# Antibody Fv design against a Hymenobacter cyclic nucleotide-binding domain-containing protein

Target, with residues unprefixed: MSHHAAPATIPYLERIAVLQRTALFAATPANVLGAIVPIMKEVAFRAGEAIFEKGDLGASLFIVHSGEVVIFNGAQHLATFRAGNFFGELALLDAEPRSAAAVARGPVVALRLDQDDFYDVMEERGEVLRNVLRVLCQRLRRQNETTAAAPLAAIDN

Starting Fv, numbered sequentially along each of its heavy (H:) and light (L:) chains: VH: QVQLQQSGPELVKPGASVKISCKASGYTSTDAWVNWVKQRPGQGLEWIGRIYPSNGLTNYSEKFKGKATLTADKSSSTAYMHLSSLTSVDSAVYFCARVELDLYPVSDKEYWGQGTSVTVSS VL: DILLTQSPAILSVSPGERVSLSCRASQSVGSFLHWYQQRTNGSPRPLIKYASSLESGIPSRFSGSGSGTDFTLNINSVESEDIADYFCQQTILPPFTFGAGTKLELK

Predicted complex (target, then binder):
Amino acid sequence: MSHHAAPATIPYLERIAVLQRTALFAATPANVLGAIVPIMKEVAFRAGEAIFEKGDLGASLFIVHSGEVVIFNGAQHLATFRAGNFFGELALLDAEPRSAAAVARGPVVALRLDQDDFYDVMEERGEVLRNVLRVLCQRLRRQNETTAAAPLAAIDN
Amino acid sequence: QVQLQQSGPELVKPGASVKISCKASGYTSTDAWVNWVKQRPGQGLEWIGRIYPSNGLTNYSEKFKGKATLTADKSSSTAYMHLSSLTSVDSAVYFCARVELDLYPVSDKEYWGQGTSVTVSS
Amino acid sequence: DILLTQSPAILSVSPGERVSLSCRASQSVGSFLHWYQQRTNGSPRPLIKYASSLESGIPSRFSGSGSGTDFTLNINSVESEDIADYFCQQTILPPFTFGAGTKLELK
């Protein structure tokens, strides 16, 4: 009996839905998202496996499809992410060392979008780049209006 | 705390139009979807459509295209639904629901209005 | 359109009992399935988002499970305040349809 099952393949429709949950892509038309879906990679982690460590260069967006991801800085628990939660949006544009660690609590399946691949899409499809700029401007205005910095912002560094 | 306040009950004649408002109060972000839902007496919930106020993007259920028109005013944090050419089947309670997108998704943030009753008397 | 079939339509229970409400989708919705409570004359109240994520302020006696096409809402010890209609909704593909609901009532 094989102990390895083929990785689950997340369907195109689910990939669109997951992207549209993020603020970065929420208002992006489906035809534009069609350029992003093919460069998303399905990745799996076993229970206890590190997704990234504090200090790793962060150049990928992760979107949790199933399972739980625990975010911590040293001994401090910062958050638990589940299906539909994401981290690393800013890393798509500006890679910096991760300020926290991310660990799979149990089995995790996630979608990963790498910065280099995303830049290639933006160079080919100007409408993707324009949407990214719009969202970033709106987030900057929101951040300037809010005094509370959530611990989760450190994950995108 | 975000709260959604919908406009008051409407009693109208067949053929009329109504415009229902849904105002968010409290500290809010423009990164949100506002959904609209219909519930006829003794029946379940029907999704009408949604609007993303920051850019006006809309999605409609095919059943409600031509019946409902969604708009939003970013400066007042108010979403609107215009219902046209009303008939008896349009008599229902209409809800708005705001799903906020957050850079820090500790938990989903979804808020519902109190509902607006529309009665089309024939 | 994605059809959500909820069962049972009506469930009569005594306080303290554990109940399970079913929602089945006509095609896979992944984890994009949500549960709502609606009391008489009230607005829908989010209970569970994305199949299993308990909403803030919802008692821990509520839980959700499932993925793909088969989903379950559990109430591990029903209280009188839990008497309501319960709806599931999918948000993977517009129109974002709801199930017809399960009415939870006291014996």
């Amino acid at each position: 009996m094989s102990h390895h099952a083929a990785p689950a393949t997340i369907p195109y429709l689910e990939r669109i839905a997951v992207l549209q949950r993020t603020a970065l892509f929420a208002a992006t038309p489906a035809n534009v998202l069609g350029a992003i879906v093919p460069i998303m990679k399905e990745v799996a982690f076993r229970a206890g496996e590190a997704i990234f460590e504090k200090g790793d260069l962060g150049a990928s967006l992760f979107i949790v499809h199933s399972g739980e991801v625990v975010i911590f800085n040293g001994a401090q628990h910062l958050a638990t992410f589940r299906a539909g939660n994401f981290f690393g949006e800013l890393a798509l544009l500006d890679a910096e060392p991760r300020s926290a660690a991310a660990v799979a609590r149990g089995p995790v399946v996630a979608l990963r979008l790498d910065q280099d691949d995303f830049y290639d899409v933006m160079e080919e499809r100007g409408e993707v780049l324009r949407n990214v700029l719009r969202v970033l401007c709106q987030r900057l205005r929101r951040q300037n209006e809010t005094t509370a910095a959530a611990p989760l912002a450190a994950i995108d560094n | 705390q975000v709260q959604l306040q919908q406009s008051g009950p409407e009693l109208v004649k067949p053929g009329a139009s109504v415009k229902i408002s849904c105002k968010a109060s409290g500290y809010t972000s423009t990164d949100a979807w506002v959904n609209w839902v219909k519930q006829r007496p003794g029946q379940g919930l029907e999704w009408i459509g949604r609007i993303y106020p920051s850019n006006g993007l809309t999605n409609y259920s095919e059943k409600f295209k031509g019946k409902a028109t969604l708009t939003a005013d970013k400066s007042s944090s108010t979403a609107y639904m215009h219902l046209s050419s009303l008939t008896s089947v349009d008599s229902a309670v209409y809800f708005c629901a705001r799903v906020e997108l957050d850079l820090y998704p500790v938990s989903d943030k979804e808020y519902w209005g109190q509902g607006t009753s529309v009665t089309v008397s024939s | 359109d994605i059809l959500l079939t909820q069962s049972p339509a009506i469930l009569s229970v005594s306080p303290g009992e554990r109940v399970s409400l079913s929602c089945r989708a006509s095609q896979s919705v992944g984890s994009f399935l949500h549960w709502y409570q609606q009391r008489t004359n009230g607005s829908p109240r989010p209970l569970i988002k994305y199949a299993s994520s308990l909403e803030s302020g919802i008692p821990s006696r509520f839980s959700g499970s499932g993925s793909g096409t088969d989903f379950t809402l559990n109430i591990n010890s029903v209280e009188s305040e839990d008497i309501a209609d319960y709806f599931c909704q999918q948000t993977i593909l517009p129109p974002f349809t709801f199930g017809a609901g399960t009415k939870l009532e006291l014996k």

Every structure and binding outcome here was computed, not measured.

## The aromatic residues and CDR-H3

Round 1 made H:Y27→H/H:W33→F in CDR-H1. H:Y27 had no steady target contact, and H:W33 grazed A26. The predicted outcome was a large loss. No reliable pose emerged, so the cause was unclear and neither swap could be singled out.

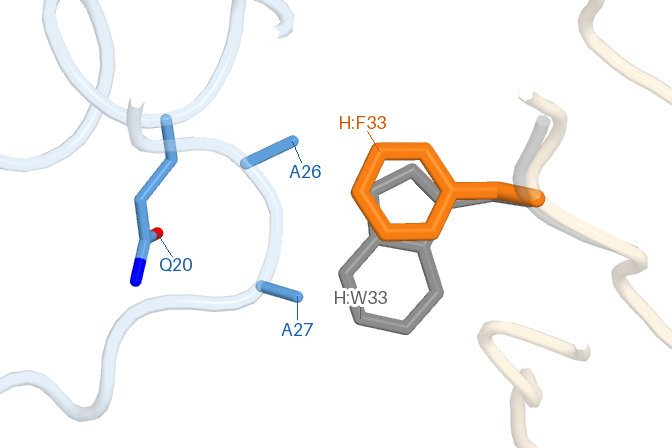
H:W33→F laid onto the earlier pose near Q20, A26 and A27, with the old side chain gray, the new one orange and target residues blue. The close-ups each come from a single predicted structure, whose polar contacts are dashed; the text follows the consensus of the predictions, so the two can differ.

Round 2 made L:Y50→W in CDR-L2, where the tyrosine packed against R21 and hydrogen-bonded to it. The variant was expected to bind far more weakly than the running best. Its pose was uncertain, but the larger, hydroxyl-free ring may have fitted poorly against the arginine.

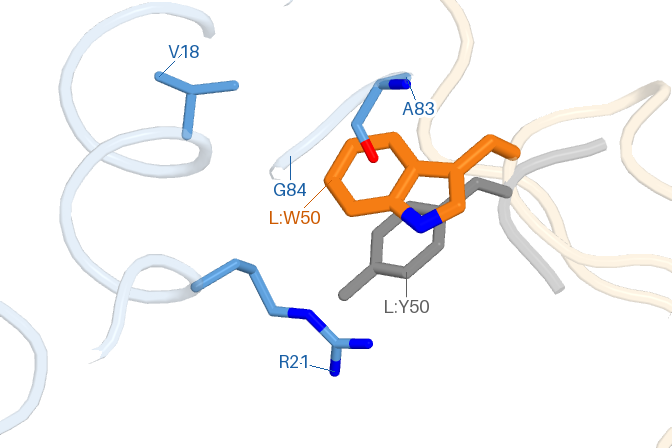
L:Y50→W near V18, R21, A83 and G84.

Round 3 tried H:W33→Q/H:Y104→S, replacing the ring beside A26 and a CDR-H3 ring resting on A150 and L152. Predicted binding went down. The model found no dependable pose, though shedding so much aromatic surface plausibly cost packing.

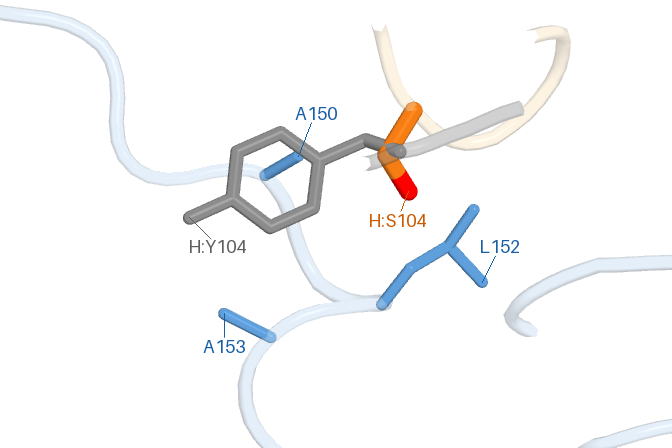
H:Y104→S laid onto the earlier pose near A150, L152 and A153.

Round 4 tried H:W33→Y/H:P105→V. The tryptophan lay beside A26, and the CDR-H3 proline brushed F81, N85 and L152. Grafting these onto the running best loosened its modelled grip. Again the pose was unresolved, leaving no contacts to explain the loss.

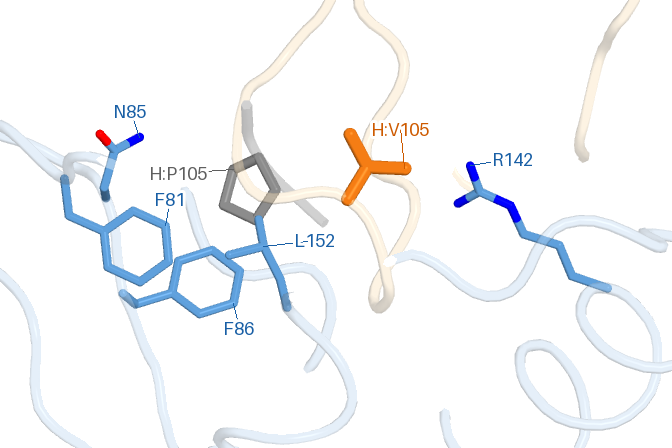
H:P105→V laid onto the earlier pose near F81, N85, R142 and L152.

Round 5 made H:Y52→N/H:Y104→W, changing the CDR-H2 ring on A26 and A27 and the ring on A150 and L152. The variant was dropped, with far weaker predicted binding. Without a trustworthy pose, lost packing at H:52 and excess bulk at H:104 both remained possible causes.

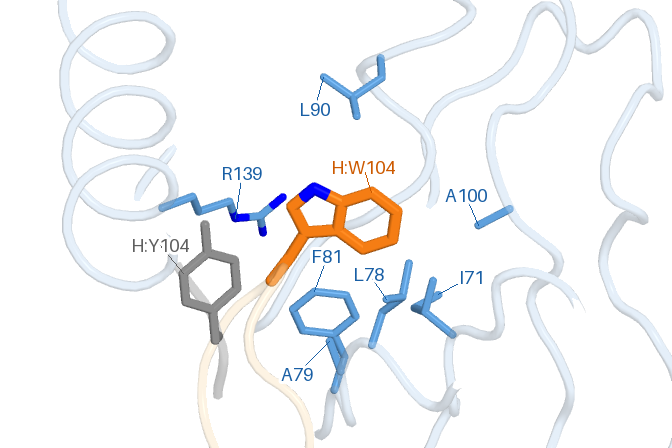
H:Y104→W near A79, F81 and R139.

## CDR-L3 and the target's first helix

Round 6 made L:I92→L, at a residue packed against L13 and E14. The computed outcome was essentially no change, and the swap was not kept. Leucine touched the same residues, suggesting that this patch accepted either branching pattern.

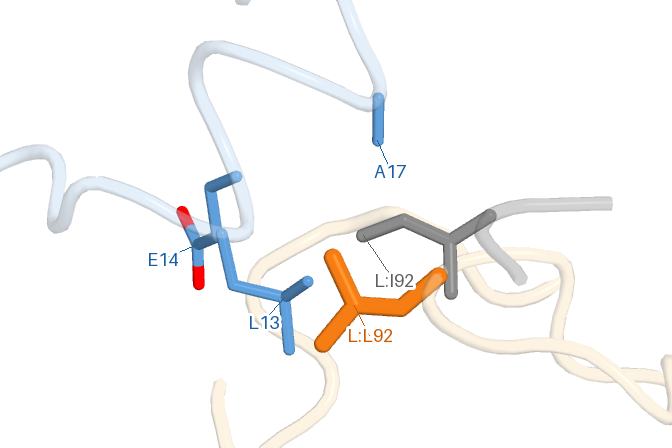
L:I92→L near L13, E14 and A17.

## CDR-H3 and its surroundings

Round 7 tried H:D102→P/H:V106→E. The aspartate formed a salt bridge with R142, while the valine had no lasting contact. The variant was expected to bind more strongly and became the running best. H:P102 only grazed A23 and N85, and H:E106 grazed N85, so the contacts did not explain the gain. Proline may have stiffened the loop, but neither swap was tested alone.

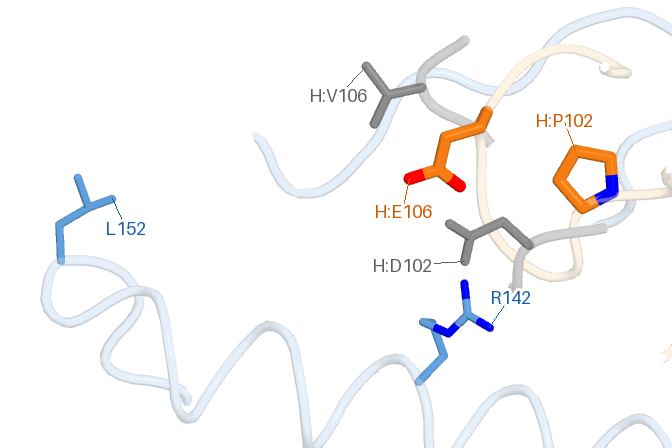
H:D102→P/H:V106→E near R142 and L152.

Round 8 made H:Y52→F/H:P102→F, at the ring on A26 and A27 and the proline near A23 and N85. With these swaps, predicted binding fell. H:F52 kept its packing, H:F102 merely brushed A23 and F86, and H:N55 lost its hydrogen bond to the A27 backbone. Removing either the hydroxyl or the proline's constraint could have unsettled the fit.

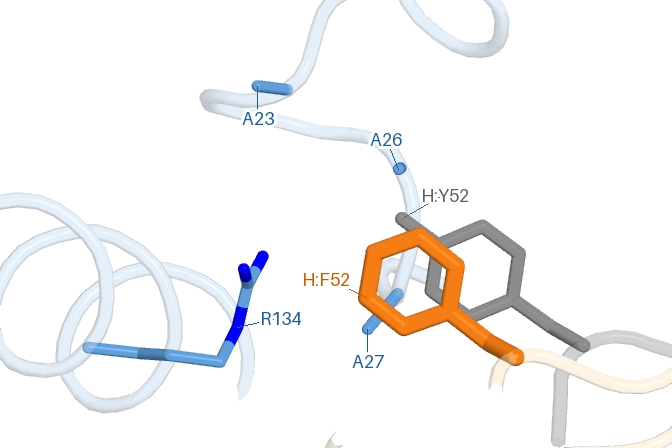
H:Y52→F near A23, A26, A27 and R134.

Round 9 made H:P105→G, where the proline now packed against F81. Grafting it onto the running best improved the modelled grip, and it was carried forward. The glycine backbone hydrogen-bonded to R82, and L:F32 gained packing against R21. Glycine's small size and flexibility probably let the loop settle closer to the target.

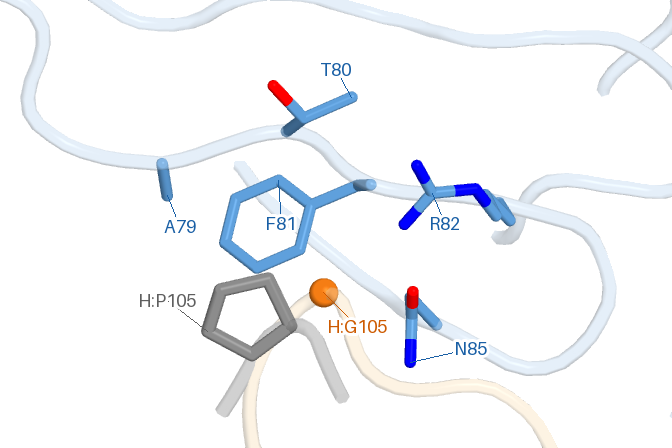
H:P105→G near T80, F81, R82 and N85.

## CDR-L1 and the target's first helix

Round 10 tried L:G30→N/L:S31→H. The glycine lightly touched E14, and the serine had no steady partner. This variant was predicted to bind far worse and was dropped. The Fv docked differently, with L:N30 skimming G48 and V103 and L:H31 against F72. The larger side chains may not have fitted the earlier pose.

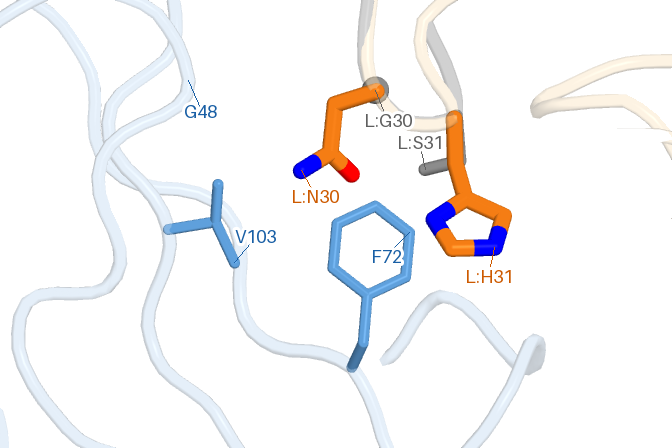
L:G30→N/L:S31→H near G48, F72 and V103, with the old binder laid onto the new pose.

## CDR-H2 and CDR-L2

Round 11 made H:S54→E/L:S53→E. H:S54 grazed A27 and R134, while L:S53 made no consistent contact. The predicted outcome was an improvement, and both swaps entered the running best. H:E54 packed against R134 and formed a salt bridge with it, and L:E53 paired with R21. These charge pairs apparently outweighed the loss of hydrogen bonds from H:W33 and H:R50 to Q20 and of H:L57 packing on P29. Their separate contributions were unknown.

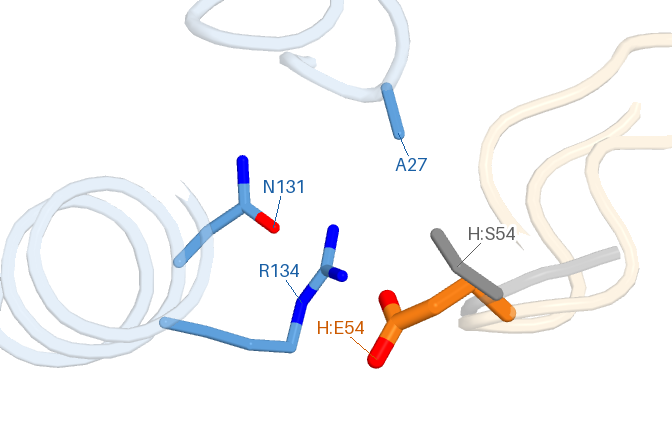
H:S54→E near A27, N131 and R134.

## The tip of CDR-H3

Round 12 made H:Y104→F. By now the tyrosine lay against A79, F81, R139 and Q143, hydrogen-bonding to Q143 and, through a backbone bond, to N85. The variant was expected to bind on par with the running best and was not adopted. Phenylalanine retained packing on F81 and R139 without those bonds, suggesting that the ring mattered more than the hydroxyl.

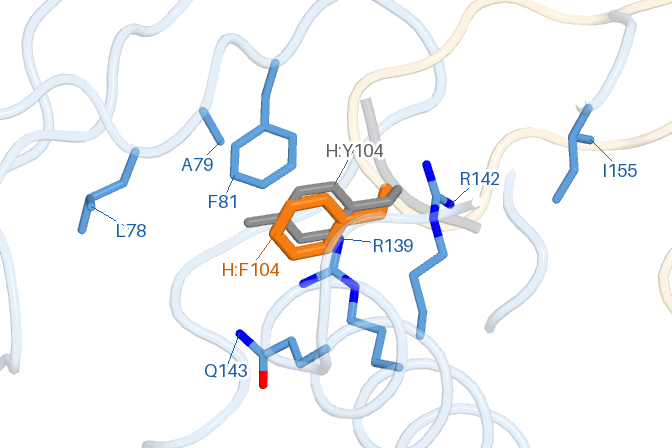
H:Y104→F near A79, F81, R139 and Q143.

Round 13 combined H:V99→L/H:Y104→F, changing the same tyrosine and a CDR-H3 valine with no steady target contact. Computed binding went down. H:L99 likewise made no steady contact, while H:F104 packed on R139 and R142. H:T30 gained a hydrogen bond to Q138, but H:D108 lost its salt bridge with R21. Since H:Y104→F alone was neutral, the leucine was the likelier cause, perhaps by shifting the loop from its base.

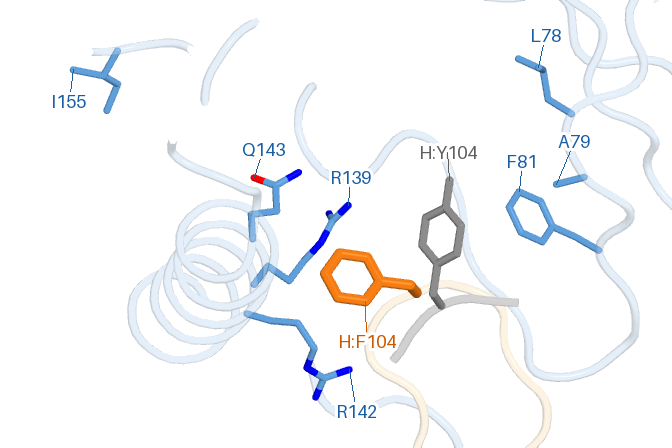
H:Y104→F near F81, R139, R142 and Q143.

## CDR-H2 and the A27 loop

Round 14 made H:N55→Y, replacing an asparagine hydrogen-bonded to the A27 backbone. Grafting it onto the running best loosened the predicted grip. The tyrosine packed against A27, N131 and R134 and hydrogen-bonded to the latter two, but the A27 bond disappeared, as did the backbone bond between H:Y104 and N85. Its bulk may have nudged the Fv out of position despite the added contacts.

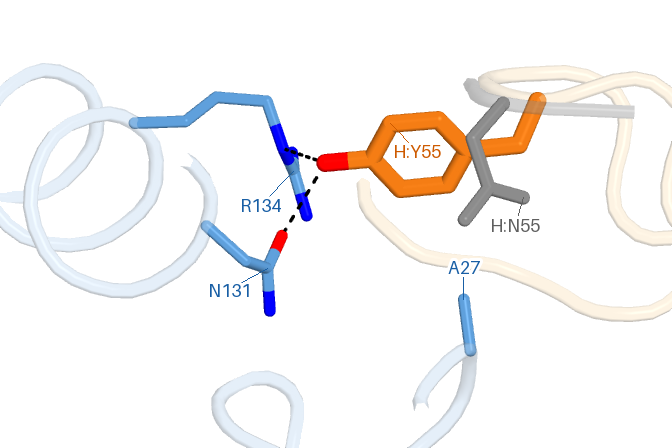
H:N55→Y near A27, N131 and R134.

Round 15 tried H:N55→M/H:G105→L, changing that asparagine and the glycine lightly touching T80, F81, R82 and N85. The variant was dropped, its modelled binding far weaker. H:M55 packed on A27, R134 and Q138, and H:L105 on A79 and F81. However, H:D31 and H:E54 lost their salt bridges with R134, and H:E54 its packing there too. Methionine may have crowded that arginine, and leucine may have pushed CDR-H3 outward.

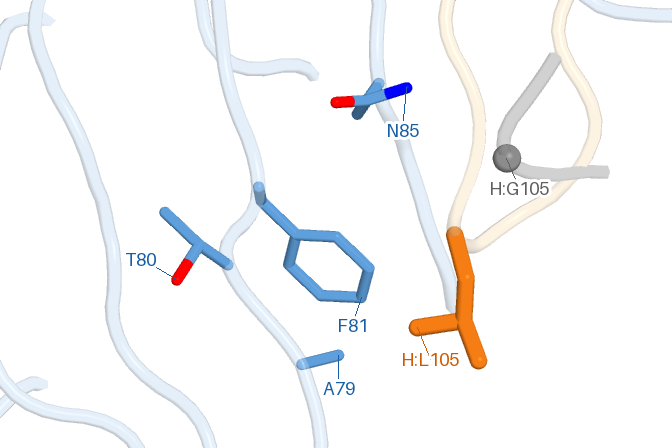
H:G105→L near A79, T80, F81 and N85.

Round 16 made H:L57→N/H:Y104→F, changing a CDR-H2 leucine packed on A27 and the tyrosine lying between F81 and R139. The predicted outcome was about level, so the running best stood. H:N57 packed on A27 and hydrogen-bonded to its backbone, while H:N55 lost that bond, probably an even trade. H:F104 kept A79, F81, R139 and the N85 backbone bond, but not Q143.

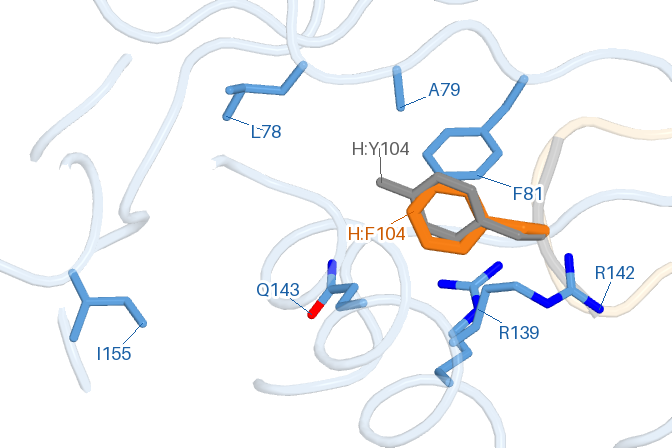
H:Y104→F near A79, F81, R139 and Q143.

## The whole interface

The best design came from round 11 and carried H:S54→E/H:D102→P/H:P105→G/H:V106→E/L:S53→E. It was predicted to bind far better than the start, with a confidently modelled interface.

Its sequence was: VH: QVQLQQSGPELVKPGASVKISCKASGYTSTDAWVNWVKQRPGQGLEWIGRIYPENGLTNYSEKFKGKATLTADKSSSTAYMHLSSLTSVDSAVYFCARVELPLYGESDKEYWGQGTSVTVSS VL: DILLTQSPAILSVSPGERVSLSCRASQSVGSFLHWYQQRTNGSPRPLIKYASELESGIPSRFSGSGSGTDFTLNINSVESEDIADYFCQQTILPPFTFGAGTKLELK

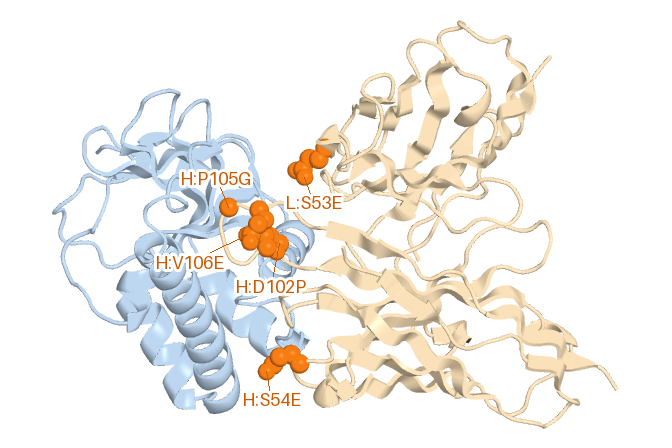
The final complex, with the target pale blue, the binder pale orange and side chains that differ from the start as orange spheres.

The predictions favored acidic side chains facing the target's arginines: H:D31 and H:E54 at R134, H:D108 and L:E53 at R21, and H:E106 at R142. They also favored keeping L:Y50 against R21.

In CDR-H3, the preferred arrangement had proline at H:102, H:L103 against Q138 and R139, tyrosine or phenylalanine at H:104 between F81 and R139, and glycine at H:105. At the A26–A27 loop, it had packing from H:W33 and H:Y52 and an asparagine bonded to the A27 backbone. On the first helix, L:F32, L:L93 and either isoleucine or leucine at L:92 covered L13, E14, A17 and V18.

The predictions argued against tryptophan at L:50 and bulky replacements at H:55. Replacing H:W33 or H:Y52, or enlarging H:99, H:105, L:30 or L:31, also accompanied predicted losses, though only in paired swaps. Added contacts were not favored when they came at the expense of existing salt bridges to the arginines or the backbone bonds to A27 and N85.